# A nanobody on the strands and helices of a PqqD family protein

The surface this nanobody covers, on a PqqD family protein from Chloroflexota, has two parts. One is a set of strands rich in valine, with charged residues around the rim. The other is a neighboring patch of helices.

Target sequence: MELNKYPAPHNQVATRIVDGSAVIVLADSGEVMVLNAVGTRIWQLTDGIRTVQEIIESIQREYAVAPEQAHNDVAELLQKLMDSNALVLREQPIPSPIK

Starting nanobody: QVQLVESGGGLVQPGGSLRLSCAASGFTISSRIMSWVRQAPGEGFEWVSSISRSGRTADGDSAKGRFTTSRDDAKNTLYLQMSNLQPEDTGVYYCATDSSLGGFYGRSSWGQGTQVTVSS

A model of the two together, with the target as the first chain:
Amino acid sequence: MELNKYPAPHNQVATRIVDGSAVIVLADSGEVMVLNAVGTRIWQLTDGIRTVQEIIESIQREYAVAPEQAHNDVAELLQKLMDSNALVLREQPIPSPIK
Amino acid sequence: QVQLVESGGGLVQPGGSLRLSCAASGFTISSRIMSWVRQAPGEGFEWVSSISRSGRTADGDSAKGRFTTSRDDAKNTLYLQMSNLQPEDTGVYYCATDSSLGGFYGRSSWGQGTQVTVSS
Repeated sequence: MELNKYPAPHNQVATRIVDGSAVIVLADSGEVMVLNAVGTRIWQLTDGIRTVQEIIESIQREYAVAPEQAHNDVAELLQKLMDSNALVLREQPIPSPIK
Repeated sequence: QVQLVESGGGLVQPGGSLRLSCAASGFTISSRIMSWVRQAPGEGFEWVSSISRSGRTADGDSAKGRFTTSRDDAKNTLYLQMSNLQPEDTGVYYCATDSSLGGFYGRSSWGQGTQVTVSS
């Protein structure tokens, strides 16, 4: 997993947080994915503005886990989302004209 | 062997109502997040609604205010009550379950769909 890339939701994705769980629907396939609590937090951090490394560091701090475990868990989820066409890795951050 | 069977679709005039059912077997419906999705001819899939394990619902933008998702745990059945239907609601409606059995996500299972046609 390239740590300096900017993960962002694929433009086909419809997503909502339902009772603490992210629900992700892919327009192209109709697949519905539901994330657990940690996966939901990782998904919330995939904003196209944070790098993979920044997401890993956030999970490490928020869940007080070893750096290697945070890296592996984040990388596994992001890879599964990319494989499903729910996520893209950007070379550049999404332009942020306002906050 | 998870199985989902949608029913209750049909032909209805604009402004009409339909209630869709999704009978589930192979799992307990209240143990999963359940969703309705739809696909119009020649279009991608669109999220309609989801219901959480505790029974809370979230609706997609096109369904908001007109569709109500519920479930009957005793019958292991998910429902979509649709009202004020318009031609744009025409499509095949599918119910889907999450398959989050561990880790961060799961693959969905979904049924064969039921056709809804809104035409004058």

Every structure and outcome here is computed, and none has been checked by experiment. Residues are numbered sequentially along each chain, without an antibody numbering scheme.

At the start, the binder's CDR1, CDR2 and framework lie over the strands and their loops, while CDR3 reaches the helices. Each step adds mutations to the template, meaning the best design so far.

## CDR3 and the helical patch

Step 1, S50Y/F104W/R107N, is expected to weaken the complex greatly. In the template, binder Phe104 rests against target Gly39, Asp73 and Leu77, and its backbone hydrogen-bonds to that of target Asn36. Binder Ser50 and Arg107 only graze the strands. The variant has no reliable pose, so crowding by the larger rings is only a guess.

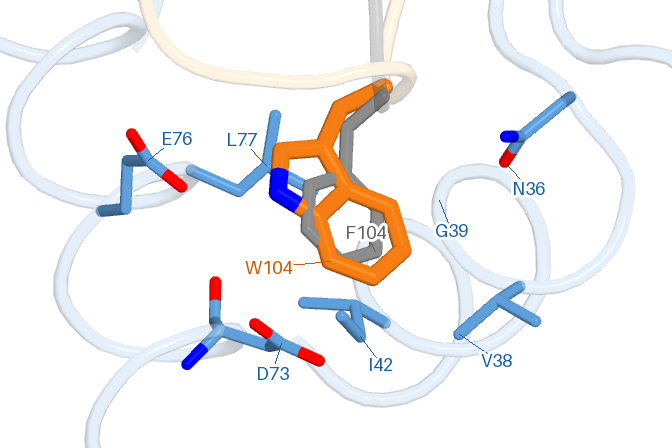
F104W near target Asn36, Gly39, Asp73 and Leu77, with the old side chain gray, the new one orange and target residues blue. Only one of the repeated predictions is pictured each time, with dashes for its possible hydrogen bonds; only those that persist from model to model count as bonds in the text.

Predicted affinity after step 2, S35R/S52D/R53L/Y105N, stands far below the template's. No clear binding mode emerges, but two mutations look suspect. Binder Ser52 hydrogen-bonds to target Asp19, which an aspartate could repel. Binder Tyr105 lies against target Met33, Leu35 and Lys80, a largely greasy surface that asparagine would cover poorly.

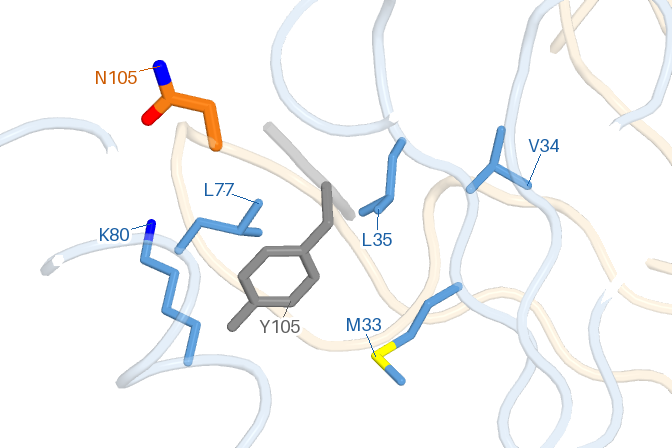
Y105N laid onto the template's pose, near target Met33, Leu35 and Lys80.

The D98Y/F104K variant of step 3 is predicted to bind much less strongly, and its placement is uncertain. Binder Asp98 sits against target Val34, where tyrosine may not fit, and lysine at binder position 104 would bring a charge close to target Leu77.

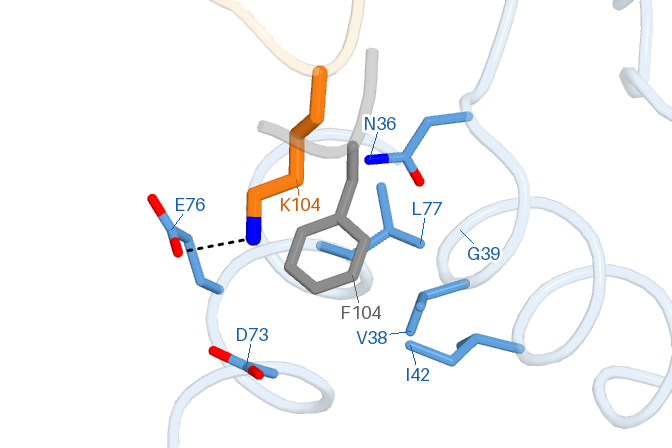
F104K beside target Asn36, Asp73 and Leu77.

If the binder acquires S52Y/F104L/Y105I/G106W in step 4, the modelled complex becomes far less stable. Both CDR3 rings facing the helices give way to smaller, branched side chains, while bulky rings replace binder Ser52 and Gly106, the latter skimming target Val32 through Val34. Without a trustworthy pose, lost packing and new clashes are both plausible.

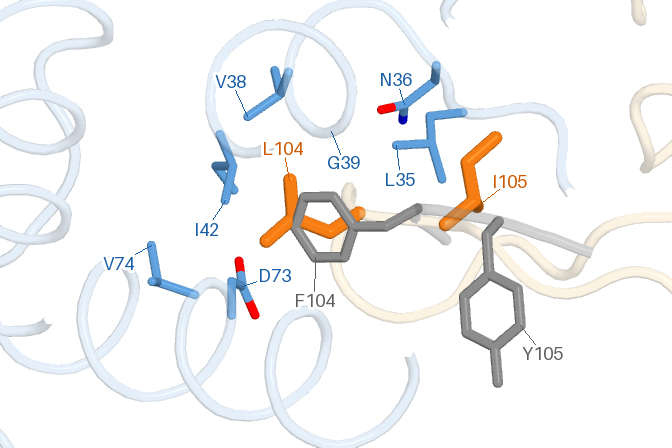
F104L/Y105I near target Leu35, Asn36, Gly39 and Asp73.

## The strands and their charged rim

For step 5, S50R/R56M/A58G/D59Q, the predicted consequence is a large loss in binding. In the template, binder Ala58 touches target Val18, and the backbone of binder Asp59 hydrogen-bonds to target Arg16. The variant cannot be placed with confidence. A long, charged arginine may be hard to fit at binder position 50, beside target Val18 and Val23.

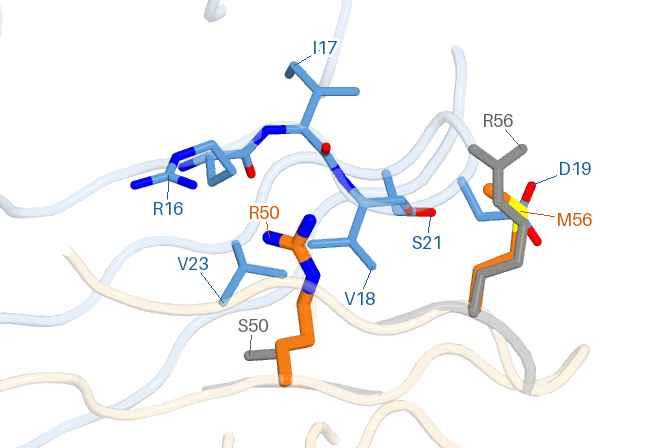
S50R/R56M laid onto the template's pose, near target Arg16, Val18, Asp19 and Val23.

Step 6, S50D/S100L, sends predicted binding sharply downward and leaves no dependable pose. Both binder serines only brush target valines, so there is little contact to lose. The cost more likely comes from what is added, perhaps a carboxylate shut away from water by target Val18 and Val23.

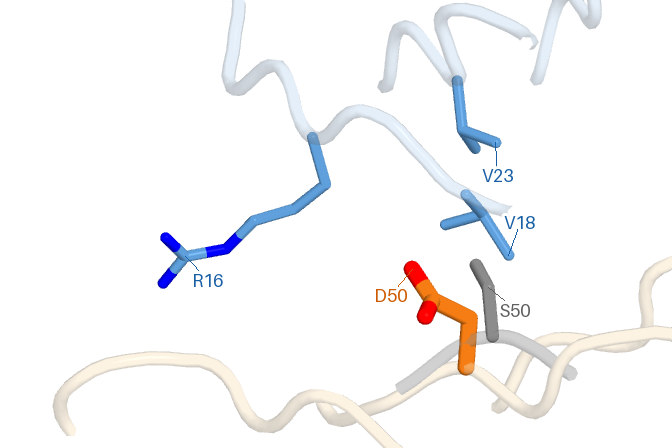
S50D beside target Arg16, Val18 and Val23.

Step 7, F104V/R107Y, is expected to weaken the complex severely. Valine is probably too short to reproduce binder Phe104's packing on the helices. However, the variant's position is unresolved, and the new tyrosine near target Glu31 could share the blame.

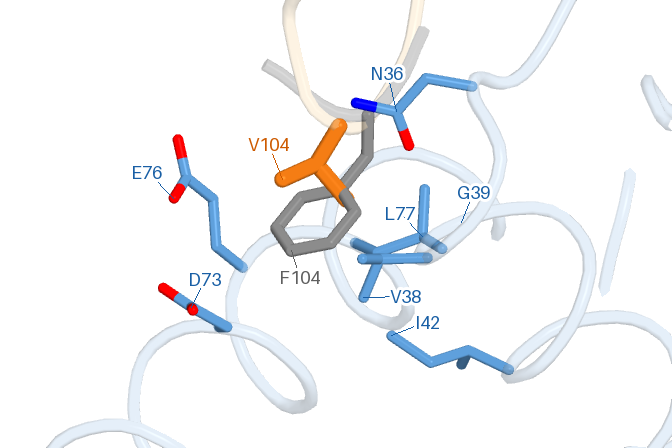
F104V facing target Gly39, Asp73 and Leu77.

After I33D/S35H in step 8, computed affinity falls well below the template's. Binder Ile33 leans on target Val34, and binder Ser35 lies at the edge of target Val23 and Val32. No convincing pose results, possibly because a charge and a bulky polar ring suit these valines poorly. The starting design remains the template.

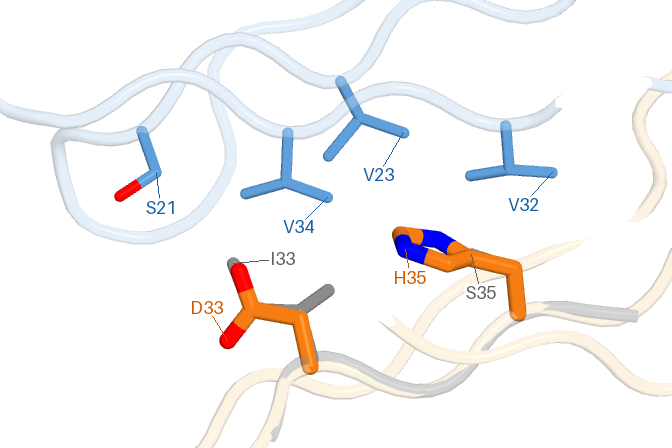
I33D/S35H laid onto the template's pose, near target Ser21, Val23, Val32 and Val34.

The I33F/S99M/L101S/F104N variant of step 9 is predicted to bind more strongly, and it becomes the template. Where isoleucine reached only target Val34, binder Phe33 also covers target Val18, Ser21 and Val23. Binder Asn104 trades phenylalanine's contacts for a hydrogen bond to target Lys80, and binder positions 99 and 101 make no lasting contact before or after. The ring's wider hydrophobic footprint is the likeliest benefit, though no variant isolates it.

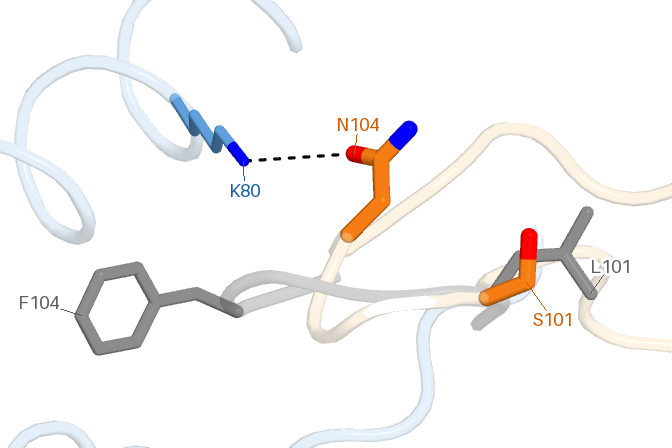
F104N/L101S near target Lys80, with the old binder laid onto the new pose.

With R56T/D98V added in step 10, the modelled complex is more stable, and both mutations carry forward. In the template, binder Arg56 forms a salt bridge with target Asp19. Threonine hydrogen-bonds to that aspartate instead and also touches target Val18, a mixed site that suits its hydroxyl and methyl groups. Binder Val98 keeps the contact with target Val34, presumably without the cost of burying a charge. Either mutation could be responsible.

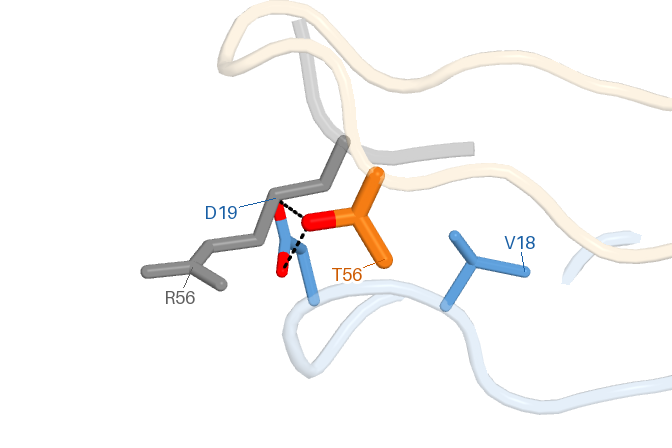
R56T beside target Val18 and Asp19.

The predicted result of step 11, S31N/A58D/R107S, is a large loss. Binder Asp58 gains a salt bridge with target Arg16, binder Ser107 hydrogen-bonds to target Glu31, and CDR3 adds backbone bonds to the adjacent strand. Binder position 31 stays out of contact. Against this, binder Trp47 and Thr56 lose their packing on target Ala14 and Val18, respectively. These contacts do not explain so steep a drop.

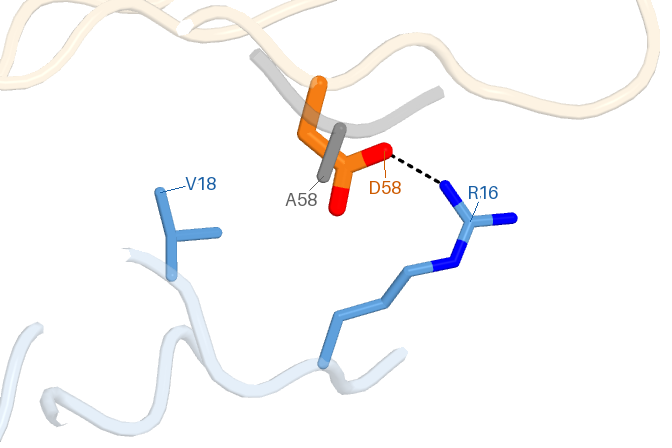
A58D beside target Arg16 and Val18.

## Where the strand edge meets the helices

Step 12, F33L/S35L/N104Y/Y105W, moves predicted binding steeply down. Binder Leu33 no longer reaches target Ser21 or Val34, binder Trp105 loses target Leu35, and binder Thr56 packs less. There are gains too: binder Leu35 meets target Val32, and binder Tyr104 hydrogen-bonds to target Asp73, although it leaves target Gly39 and Leu77. The lost packing may outweigh them.

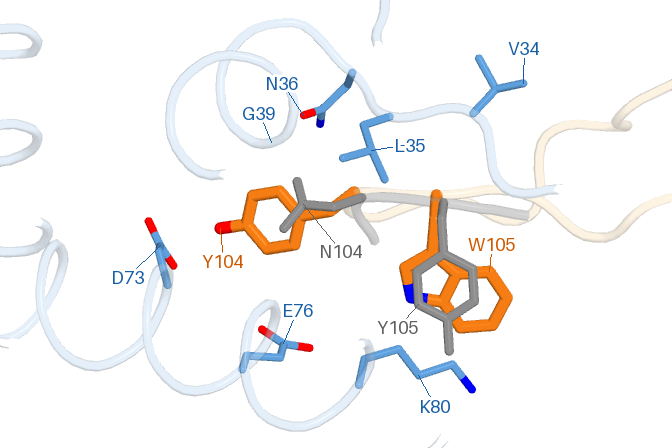
N104Y/Y105W among target Leu35, Asn36, Asp73 and Lys80.

Step 13, R53P/G102A/N104F, is expected to strengthen the complex, and it supplies the new template. In the outgoing template's model, binder Asn104 sits against target Asn36, Gly39 and Leu77. The restored phenylalanine gives up a side-chain hydrogen bond to Asn36 but keeps the backbone one, and spreads over target Val38, Asp73, Glu76 and Leu77. Binder Pro53 and Ala102 make no persistent contact, like the residues they replace, but might help by stiffening their loops.

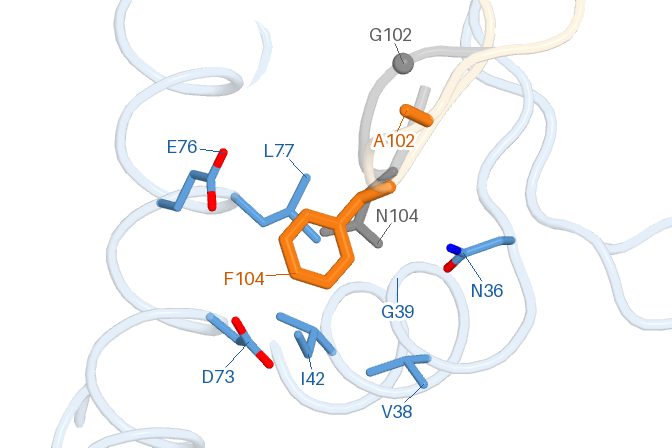
N104F/G102A near target Asn36, Val38, Asp73, Glu76 and Leu77.

Predicted affinity after step 14, S50N/G106L/R107P/S108T, lies far below the template's. In the template, binder Gly106 and Ser108 pair backbone to backbone with target Val34 and Val32, and binder Arg107 forms a salt bridge with target Glu31. All of this disappears, along with binder Phe104's backbone bond to target Asn36. The loop seems to peel off the strand, and binder Asn50's new contact with target Val23 does not compensate.

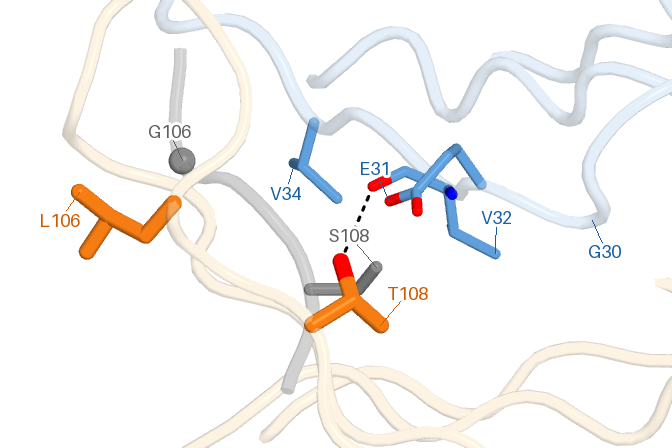
S108T/G106L along target Gly30, Glu31, Val32 and Val34.

The S35K/S54T/S108G variant of step 15 is predicted to bind far more weakly, with no well-defined pose. Glycine lacks the hydroxyl that binder Ser108 offers to target Glu31 and the Val32 backbone. Lysine would put a charge near that same valine, and threonine might disturb binder Ser54's hydrogen bond to target Asp19.

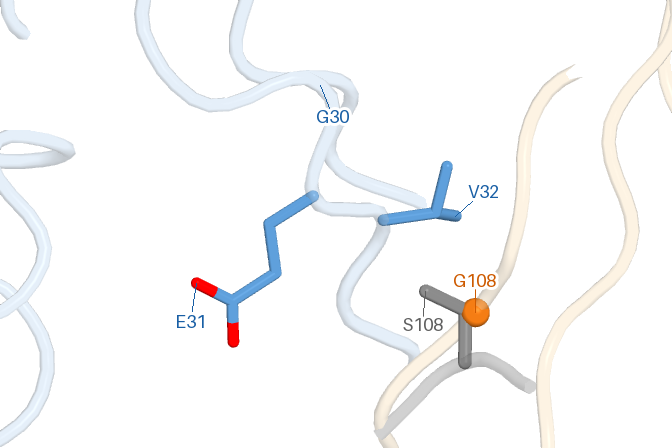
S108G beside target Gly30, Glu31 and Val32.

If the template takes on S52Q/Y105L/G106A in step 16, the computed complex is much less stable. Binder Gln52 hydrogen-bonds to the backbone of target Val18, whereas serine bonded to Asp19. Binder Leu105 swaps target Lys80 for Leu81, and binder Ala106 keeps its backbone bond. Despite some new contacts elsewhere, binder Phe33 loses target Val18 and Ser21 and binder Trp47 loses target Ala14, which suggests poorer seating on the strands.

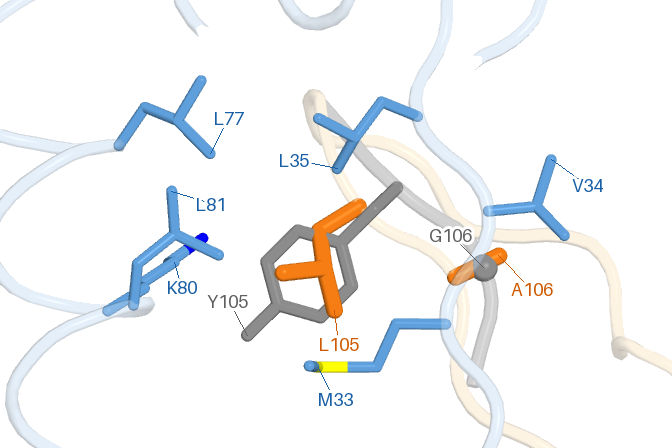
Y105L/G106A among target Met33, Val34, Leu35, Leu77, Lys80 and Leu81.

## The whole interface

The best design comes from step 13 and is predicted to bind far better than the start. It carries I33F/R53P/R56T/D98V/S99M/L101S/G102A.

Final sequence: QVQLVESGGGLVQPGGSLRLSCAASGFTISSRFMSWVRQAPGEGFEWVSSISPSGTTADGDSAKGRFTTSRDDAKNTLYLQMSNLQPEDTGVYYCATVMSSAGFYGRSSWGQGTQVTVSS

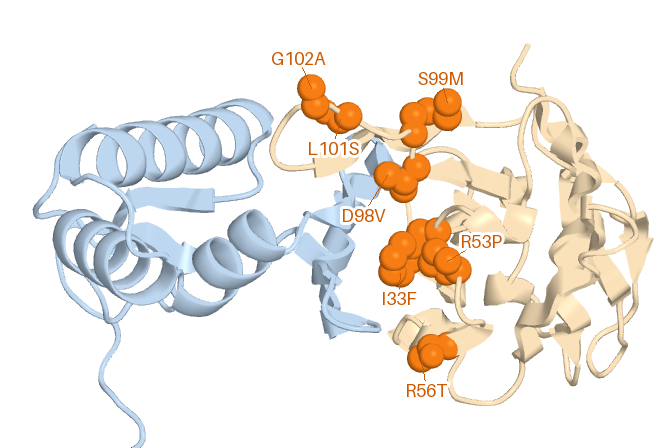
The final complex, with the target pale blue, the binder pale orange and side chains that differ from the start as orange spheres.

The predictions favor hydrophobic cover for the target's strands and adjoining loop, supplied by binder Phe33, Phe45, Trp47 and Val98. At the rim, they favor small hydroxyl side chains at binder positions 52, 54 and 56 around target Asp19, with binder Asp61 and Arg107 opposite target Arg16 and Glu31.

In CDR3, the preferred arrangement has binder Phe104 and Tyr105 against the helices, although asparagine at 104 appears in improved designs too. Binder Gly106 and Ser108 hold the loop along the target's strand through backbone bonds.

The predictions argue against charges facing the valines, larger replacements for binder Ser35 or Ser50, and changes to binder positions 105 through 108. Because every step combines mutations, these are patterns across variants, and no single mutation's effect is established.